Design review of a minibinder against a Streptococcus cytoplasmic protein

The target was a cytoplasmic protein from Streptococcus: MEIIDNLKLKKDFVGKFFYEQLGQAPRRVNGEAGNYQRHIVNNEKHGVFHIITPALSQTFQFDDELEIDGDCFFLEDTAWNGQDVAPAMNVLAKGFKRVGGNK

The starting binder was: QSEYEEEKRVSFTLSFFVKNRDELFDSSQEFKDYVSKKLDRAKNSPYYASSKKLRDLVKEYEDIVENQ

All structures and effects on binding were predicted by computation, not measured.

Design 1. R9W and E23V replaced binder Arg9, which touched target Asp77 and formed a salt bridge with Glu76, and binder Glu23, which touched target Phe13 and paired with Lys45. The resulting binder was predicted to grip less firmly than the starting design, which remained the baseline. The tryptophan added target Thr78 and Pro87 and the valine kept Phe13, but the lost salt bridges probably mattered more.

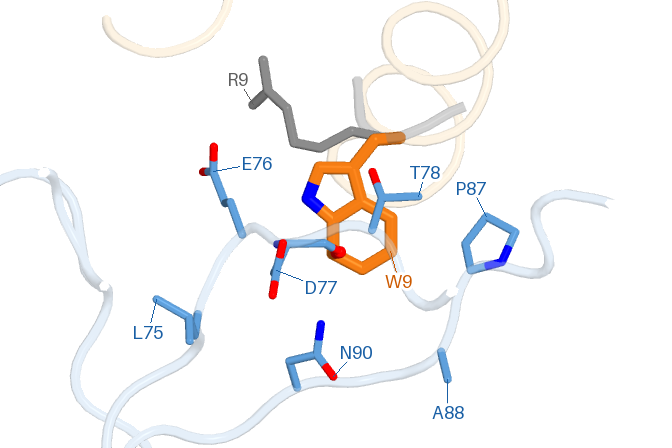
R9W is shown with the old side chain in gray, the new in orange, and target residues including Glu76, Asp77, Thr78 and Pro87 in blue. Dashes in these pictures mark polar contacts in a single prediction; the text counts only contacts that most of the models share.

Design 2. R9I again removed the arginine beside target Glu76 and Asp77, while V35T changed a position with no stable target contact. In silico, the pair raised affinity and was carried forward. The isoleucine lay against target Glu76, Asp77 and Thr78. Its compact, branched shape may have offset losing both the salt bridge and binder Tyr34's hydrogen bond to the target Leu7 backbone, though V35T could have contributed.

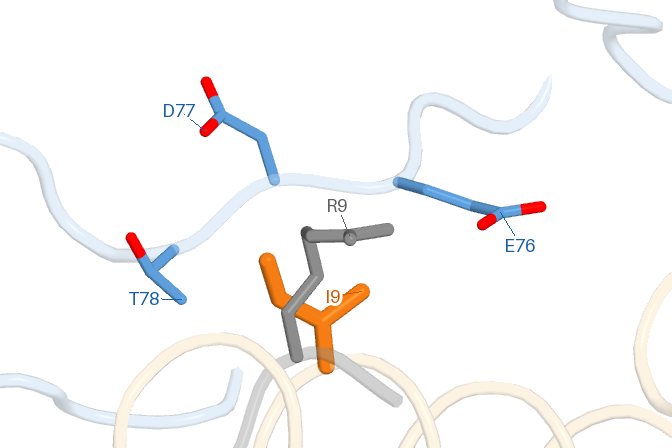
R9I is shown beside target Glu76, Asp77 and Thr78.

Design 3. K8T and F12V changed binder Lys8, which grazed target Val85, and binder Phe12, which rested against target Phe74, Pro87, Ala88 and Met89. Under these edits, predicted affinity moved downward. The binder shifted, and although the threonine reached target Thr78 and binder Tyr34 gained hydrogen bonds, the valine found no lasting partner. It was probably too short for that hydrophobic patch.

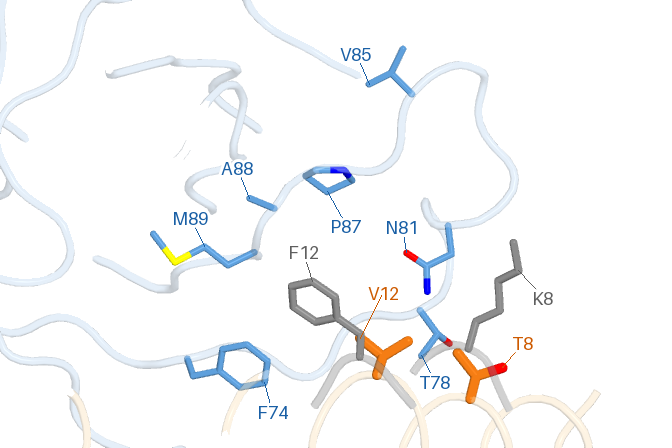
F12V and K8T are shown near target Phe74, Thr78, Val85, Pro87 and Met89.

Design 4. Y34W enlarged a ring in the binder's second helix that touched target Leu7, and D40N changed a position outside the interface. The pair yielded a binder predicted to grip more firmly, which became the baseline. The tryptophan spanned target Asp5, Asn6 and Leu7, and binder Lys8 gained contact with target Pro87. Broader coverage of the target loop is a plausible cause, although neither edit was tested alone.

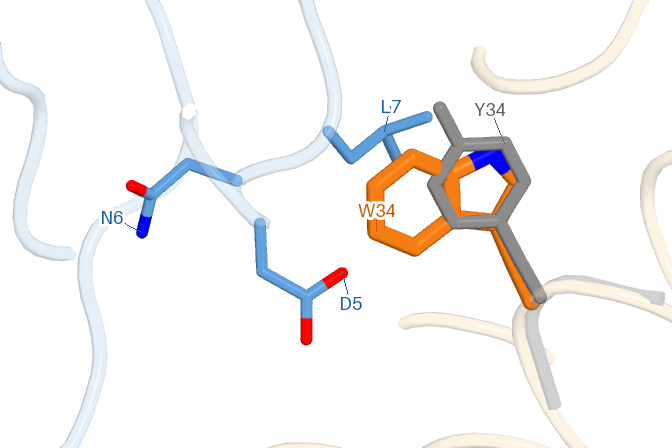
Y34W is shown beside target Asp5, Asn6 and Leu7.

Design 5. I9H and F12Q replaced binder Ile9, here touching target Asp77, and binder Phe12, on the patch around target Phe74 and Pro87. In the model, they lowered affinity. The histidine touched target Glu76 and Asp77, but the glutamine only brushed Ala86. A flexible, polar side chain was probably a poor substitute for a ring on this nonpolar surface.

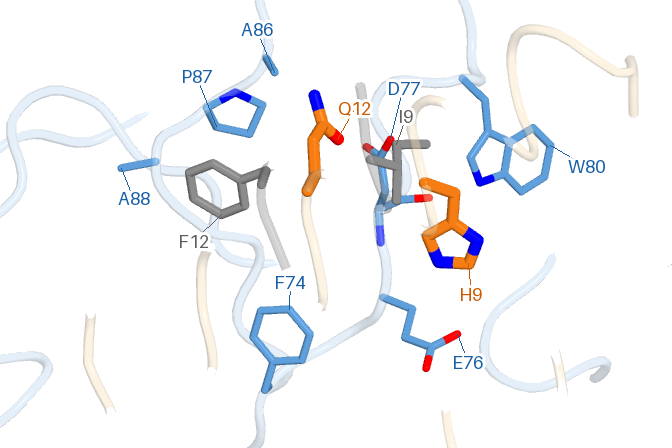
I9H and F12Q are shown near target Phe74, Glu76, Asp77 and Ala86.

Design 6. F17Y added a hydroxyl to a binder ring lying against target Leu7 and Phe74, while A49D changed a loop residue with no regular target contact. Computed affinity moved upward, and both edits joined the baseline. The tyrosine kept the same partners and the aspartate gained none, so the contacts did not explain the improvement.

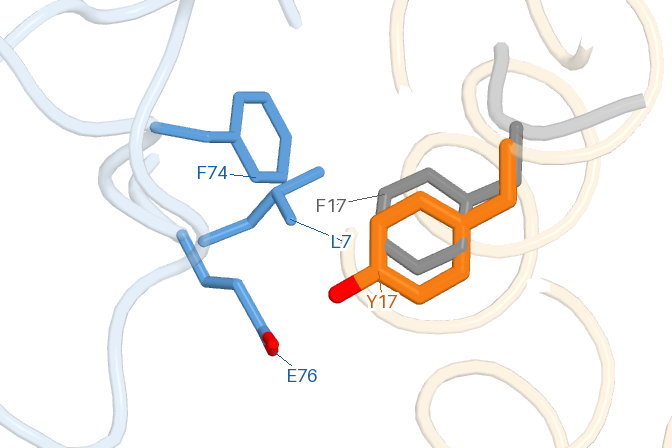
F17Y is shown beside target Leu7, Phe74 and Glu76.

Design 7. F12V and F16T removed binder rings that shared target Phe74 and Met89, the first also touching Pro87 and Ala88 and the second Phe13. This binder was expected to grip far less firmly than the baseline. The threonine retained only target Phe74, which the valine scarcely reached. Shrinking both side chains probably left much of the hydrophobic surface uncovered.

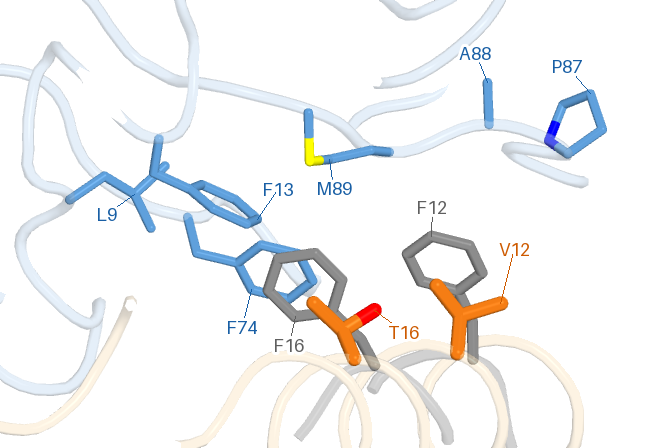
F12V and F16T are shown near target Phe13, Phe74, Pro87 and Met89.

Design 8. E5I changed binder Glu5, which touched target Val85, and F12W enlarged the ring on target Phe74, Pro87, Ala88 and Met89. In silico, the edits reduced affinity. The tryptophan kept those partners, but the isoleucine lost target Val85 and binder Tyr17 lost target Leu7. Either the missing glutamate contact or an awkward fit of the larger ring could have been responsible.

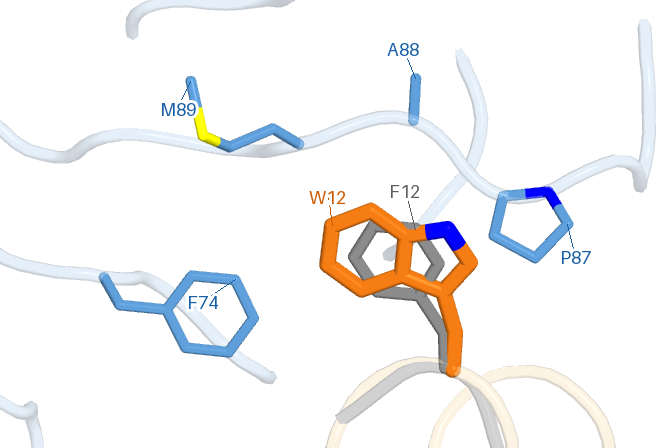
F12W is shown beside target Phe74, Pro87, Ala88 and Met89.

Design 9. F16Y altered the binder ring on target Phe13, Phe74 and Met89, and E23H replaced the glutamate beside target Phe13 and Lys45. Under this pair, predicted affinity fell sharply. The tyrosine kept the ring's contacts, while the histidine held only target Phe13. A hydroxyl in nonpolar surroundings, the lost salt bridge, or both may account for the drop.

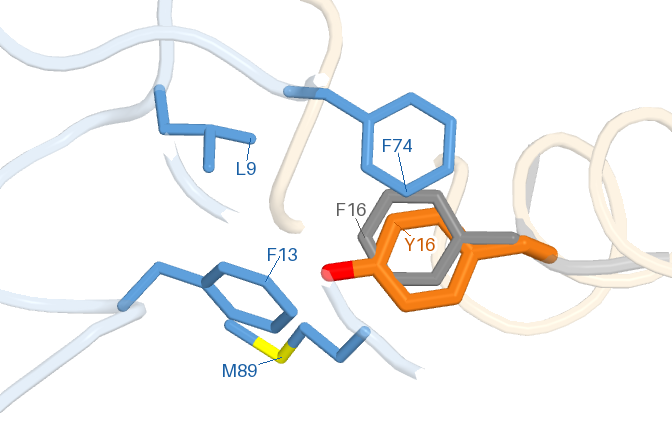
F16Y is shown beside target Leu9, Phe13, Phe74 and Met89.

Design 10. I9R reverted the isoleucine on target Glu76, Asp77 and Thr78, and W34A removed the ring along target Asp5, Asn6 and Leu7. The result was a weaker predicted grip. The arginine recovered its salt bridge with target Glu76, but the alanine made no lasting contact, and binder Tyr4 and Glu5 lost interactions too. The restored charge pair apparently could not compensate.

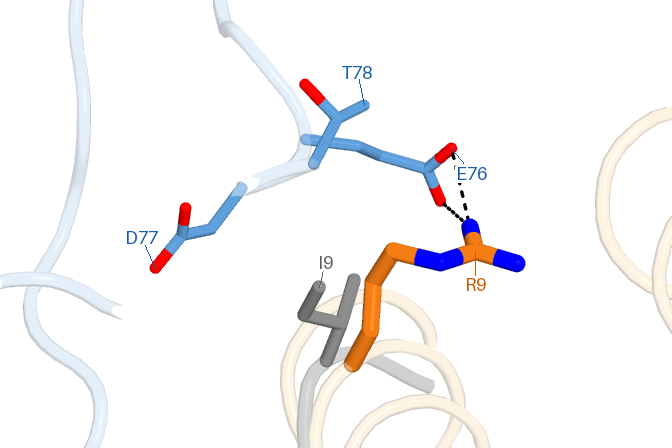
I9R is shown beside target Glu76, Asp77 and Thr78.

Design 11. E5W replaced the glutamate on target Val85, and W34F shrank the ring covering target Asp5, Asn6 and Leu7. By computation, these edits lowered affinity. The new tryptophan touched target Trp80 and Val85, and hydrogen bonds formed elsewhere, but the phenylalanine reached only target Leu7. Reduced loop coverage may have outweighed those additions.

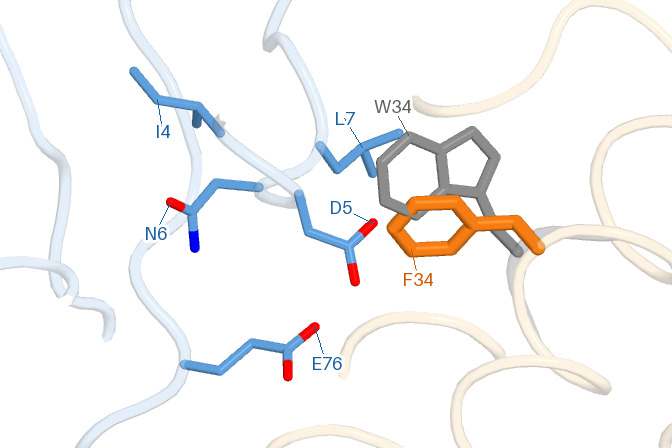
W34F is shown near target Asp5, Asn6, Leu7 and Glu76.

Design 12. Y4P replaced binder Tyr4, which hydrogen-bonded to target Asp84 and touched Val85, while W34E replaced the ring along target Asp5 to Leu7. Modelled affinity moved downward. The proline lost the tyrosine's contacts, and the glutamate, though still touching target Leu7, put a negative charge near target Asp5. Repulsion probably compounded the lost packing.

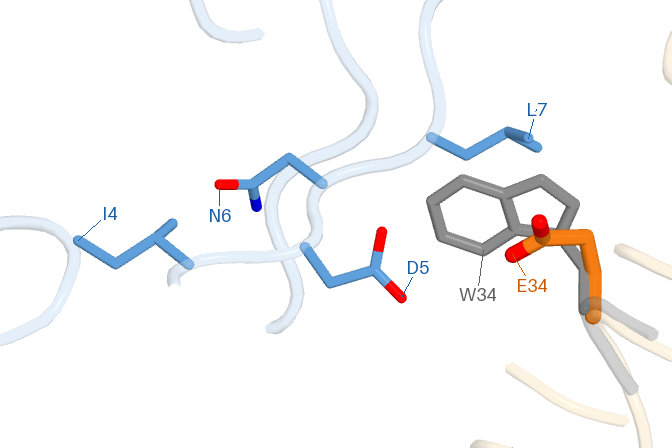
W34E is shown beside target Ile4, Asp5, Asn6 and Leu7.

Design 13. F16V shortened the side chain on target Phe13, Phe74 and Met89, and R41H replaced binder Arg41, which formed a salt bridge with target Glu76. They yielded a binder predicted to hold much less firmly. The valine had no stable partner, and the histidine touched target Ile3 instead of Glu76. Both the hydrophobic and the electrostatic loss could have contributed.

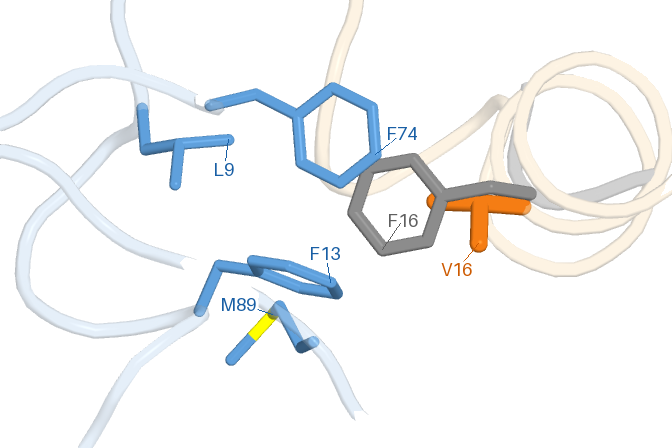
F16V is shown near target Leu9, Phe13, Phe74 and Met89.

Design 14. Y17L and L24Y changed binder Tyr17, on target Leu7 and Phe74, and binder Leu24, on target Leu7 and Phe13. In silico, they lowered affinity greatly. The binder could not be placed reliably, so its new contacts were unknown. Redistributing bulk around target Leu7 may have spoiled the fit.

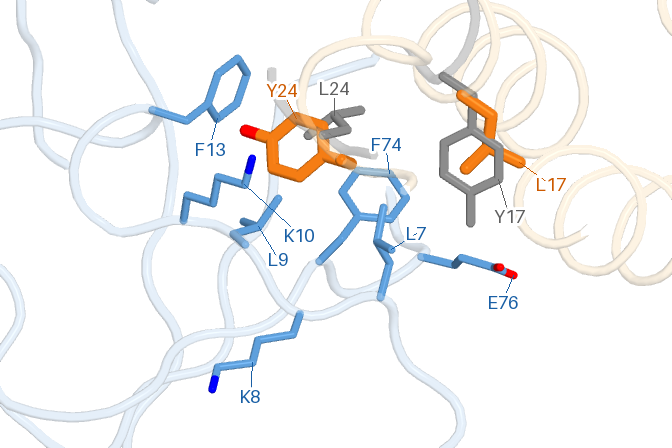
L24Y and Y17L are shown with target Leu7, Phe13 and Phe74.

Design 15. F16L replaced the binder ring on target Phe13, Phe74 and Met89, and W34F again shrank the one along target Asp5 to Leu7. Under these edits, predicted affinity dropped steeply. The leucine kept only target Phe74, and the phenylalanine only Leu7. Design 11 also carried W34F and suffered less, which suggests, without isolating it, that F16L was costly.

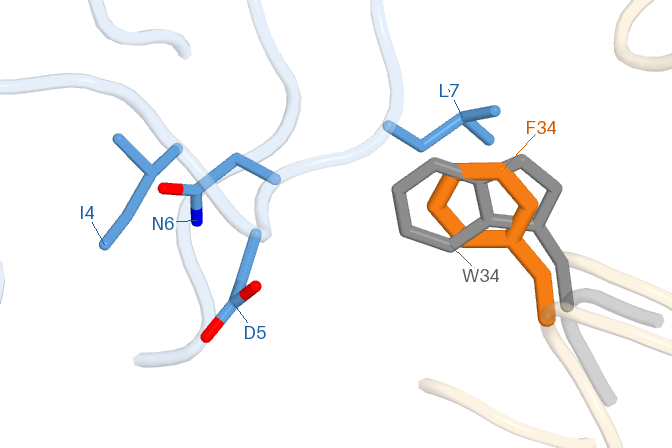
W34F is shown beside target Ile4, Asp5, Asn6 and Leu7.

Design 16. F16M changed the ring on target Phe13, Phe74 and Met89, and R41P replaced the arginine paired with target Glu76. This gave a far weaker computed grip than the baseline. The methionine missed target Met89, the salt bridge vanished, and binder Tyr4 and Glu5 lost interactions. Methionine probably covered the patch less well, and proline may have distorted the binder's second helix.

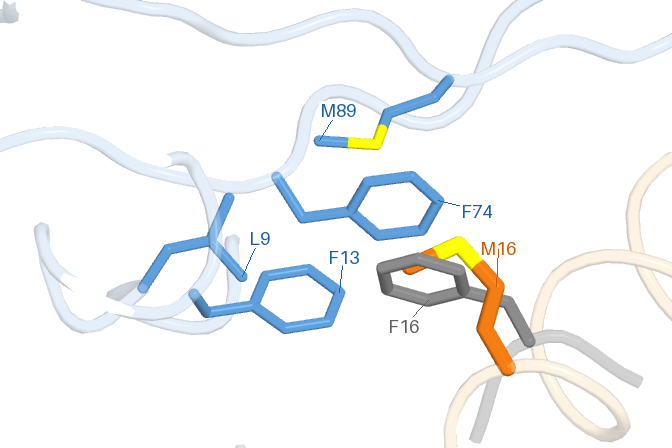
F16M is shown near target Leu9, Phe13, Phe74 and Met89.

Design 17. Y17R replaced the ring on target Leu7 and Phe74, and E23Q neutralized the glutamate beside target Phe13 and Lys45. In the model, the pair cut affinity substantially. The arginine only skimmed target Leu7 and Glu76, while the glutamine kept Phe13 and exchanged the Lys45 salt bridge for a hydrogen bond. Lost aromatic packing and lost charge pairing were both plausible causes.

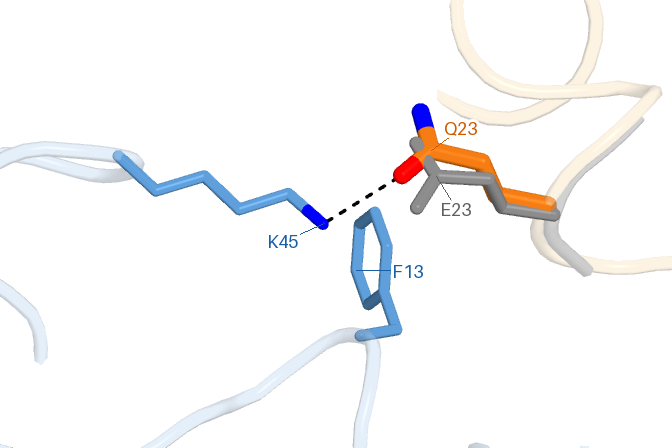
E23Q is shown beside target Phe13 and Lys45.

Design 18. L24G removed the side chain on target Leu7 and Phe13, and D26L replaced binder Asp26, a loop residue paired with target Lys10. Expected affinity moved far downward. No dependable binding arrangement emerged, so any explanation is tentative, but glycine offers no side chain for packing and can loosen a helix, and leucine cannot form a salt bridge.

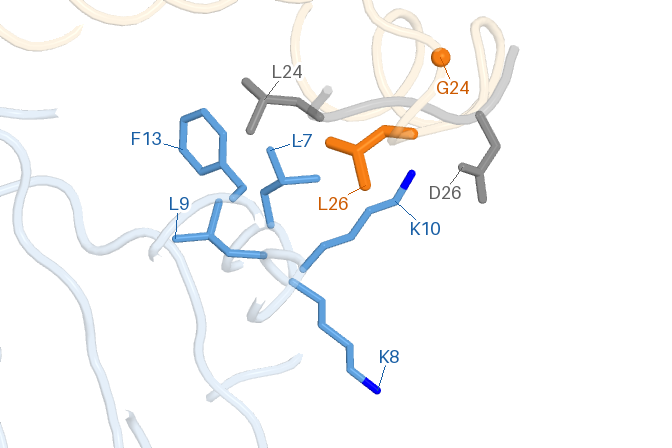
L24G and D26L are shown with the variant laid onto the earlier design's pose, near target Leu7, Lys10 and Phe13.

Design 19. F12P replaced the ring on target Phe74, Pro87, Ala88 and Met89, and D26L again removed the partner of target Lys10. The resulting binder was predicted to grip far less firmly. Neither new residue stayed in contact, and binder Tyr4, Glu5 and Lys8 also lost interactions, possibly because proline disrupted the first helix.

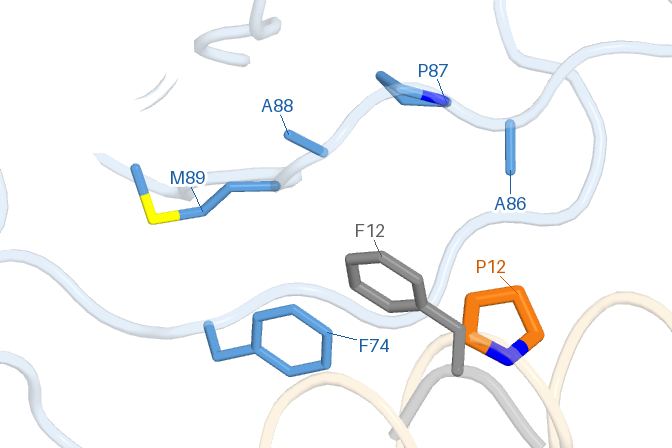
F12P is shown near target Phe74, Pro87, Ala88 and Met89.

The best binder overall was design 6, which carried R9I, V35T, Y34W, D40N, F17Y and A49D. Its predicted binding was far better than the starting design's, and its interface was modelled with confidence.

Its sequence was: QSEYEEEKIVSFTLSFYVKNRDELFDSSQEFKDWTSKKLNRAKNSPYYDSSKKLRDLVKEYEDIVENQ

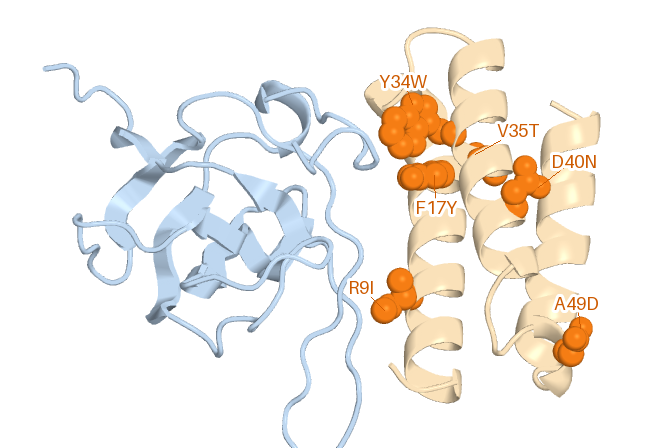
The whole final complex is shown with the target in pale blue, the binder in pale orange, and side chains that differ from the start as orange spheres.

The predictions favor a binder whose first helix lays a hydrophobic face across the target, though every edit was tested in a pair and single-position preferences are therefore inferred. Binder Phe12 and Phe16 appear central, together covering target Phe13, Phe74 and Pro87 to Met89. Every design that replaced either fared worse, and far worse whenever Phe16 changed. Binder Tyr17, Leu24 and Phe25 gather around target Leu7, with an aromatic ring favored at position 17. A broad tryptophan at binder position 34 suits the target loop from Asp5 to Leu7, and a compact isoleucine at binder position 9 suits target Glu76 to Thr78.

Around that core, the predictions favor keeping the polar pairs: binder Glu23 and Asp26 with target Lys45 and Lys10 respectively, binder Lys38 and Arg41 with target Glu76, and binder Tyr4 with target Asp84. They argue against shrinking, enlarging or adding polarity to the central phenylalanines, placing negative charge beside target Asp5, and putting proline or glycine at helical positions that contact the target.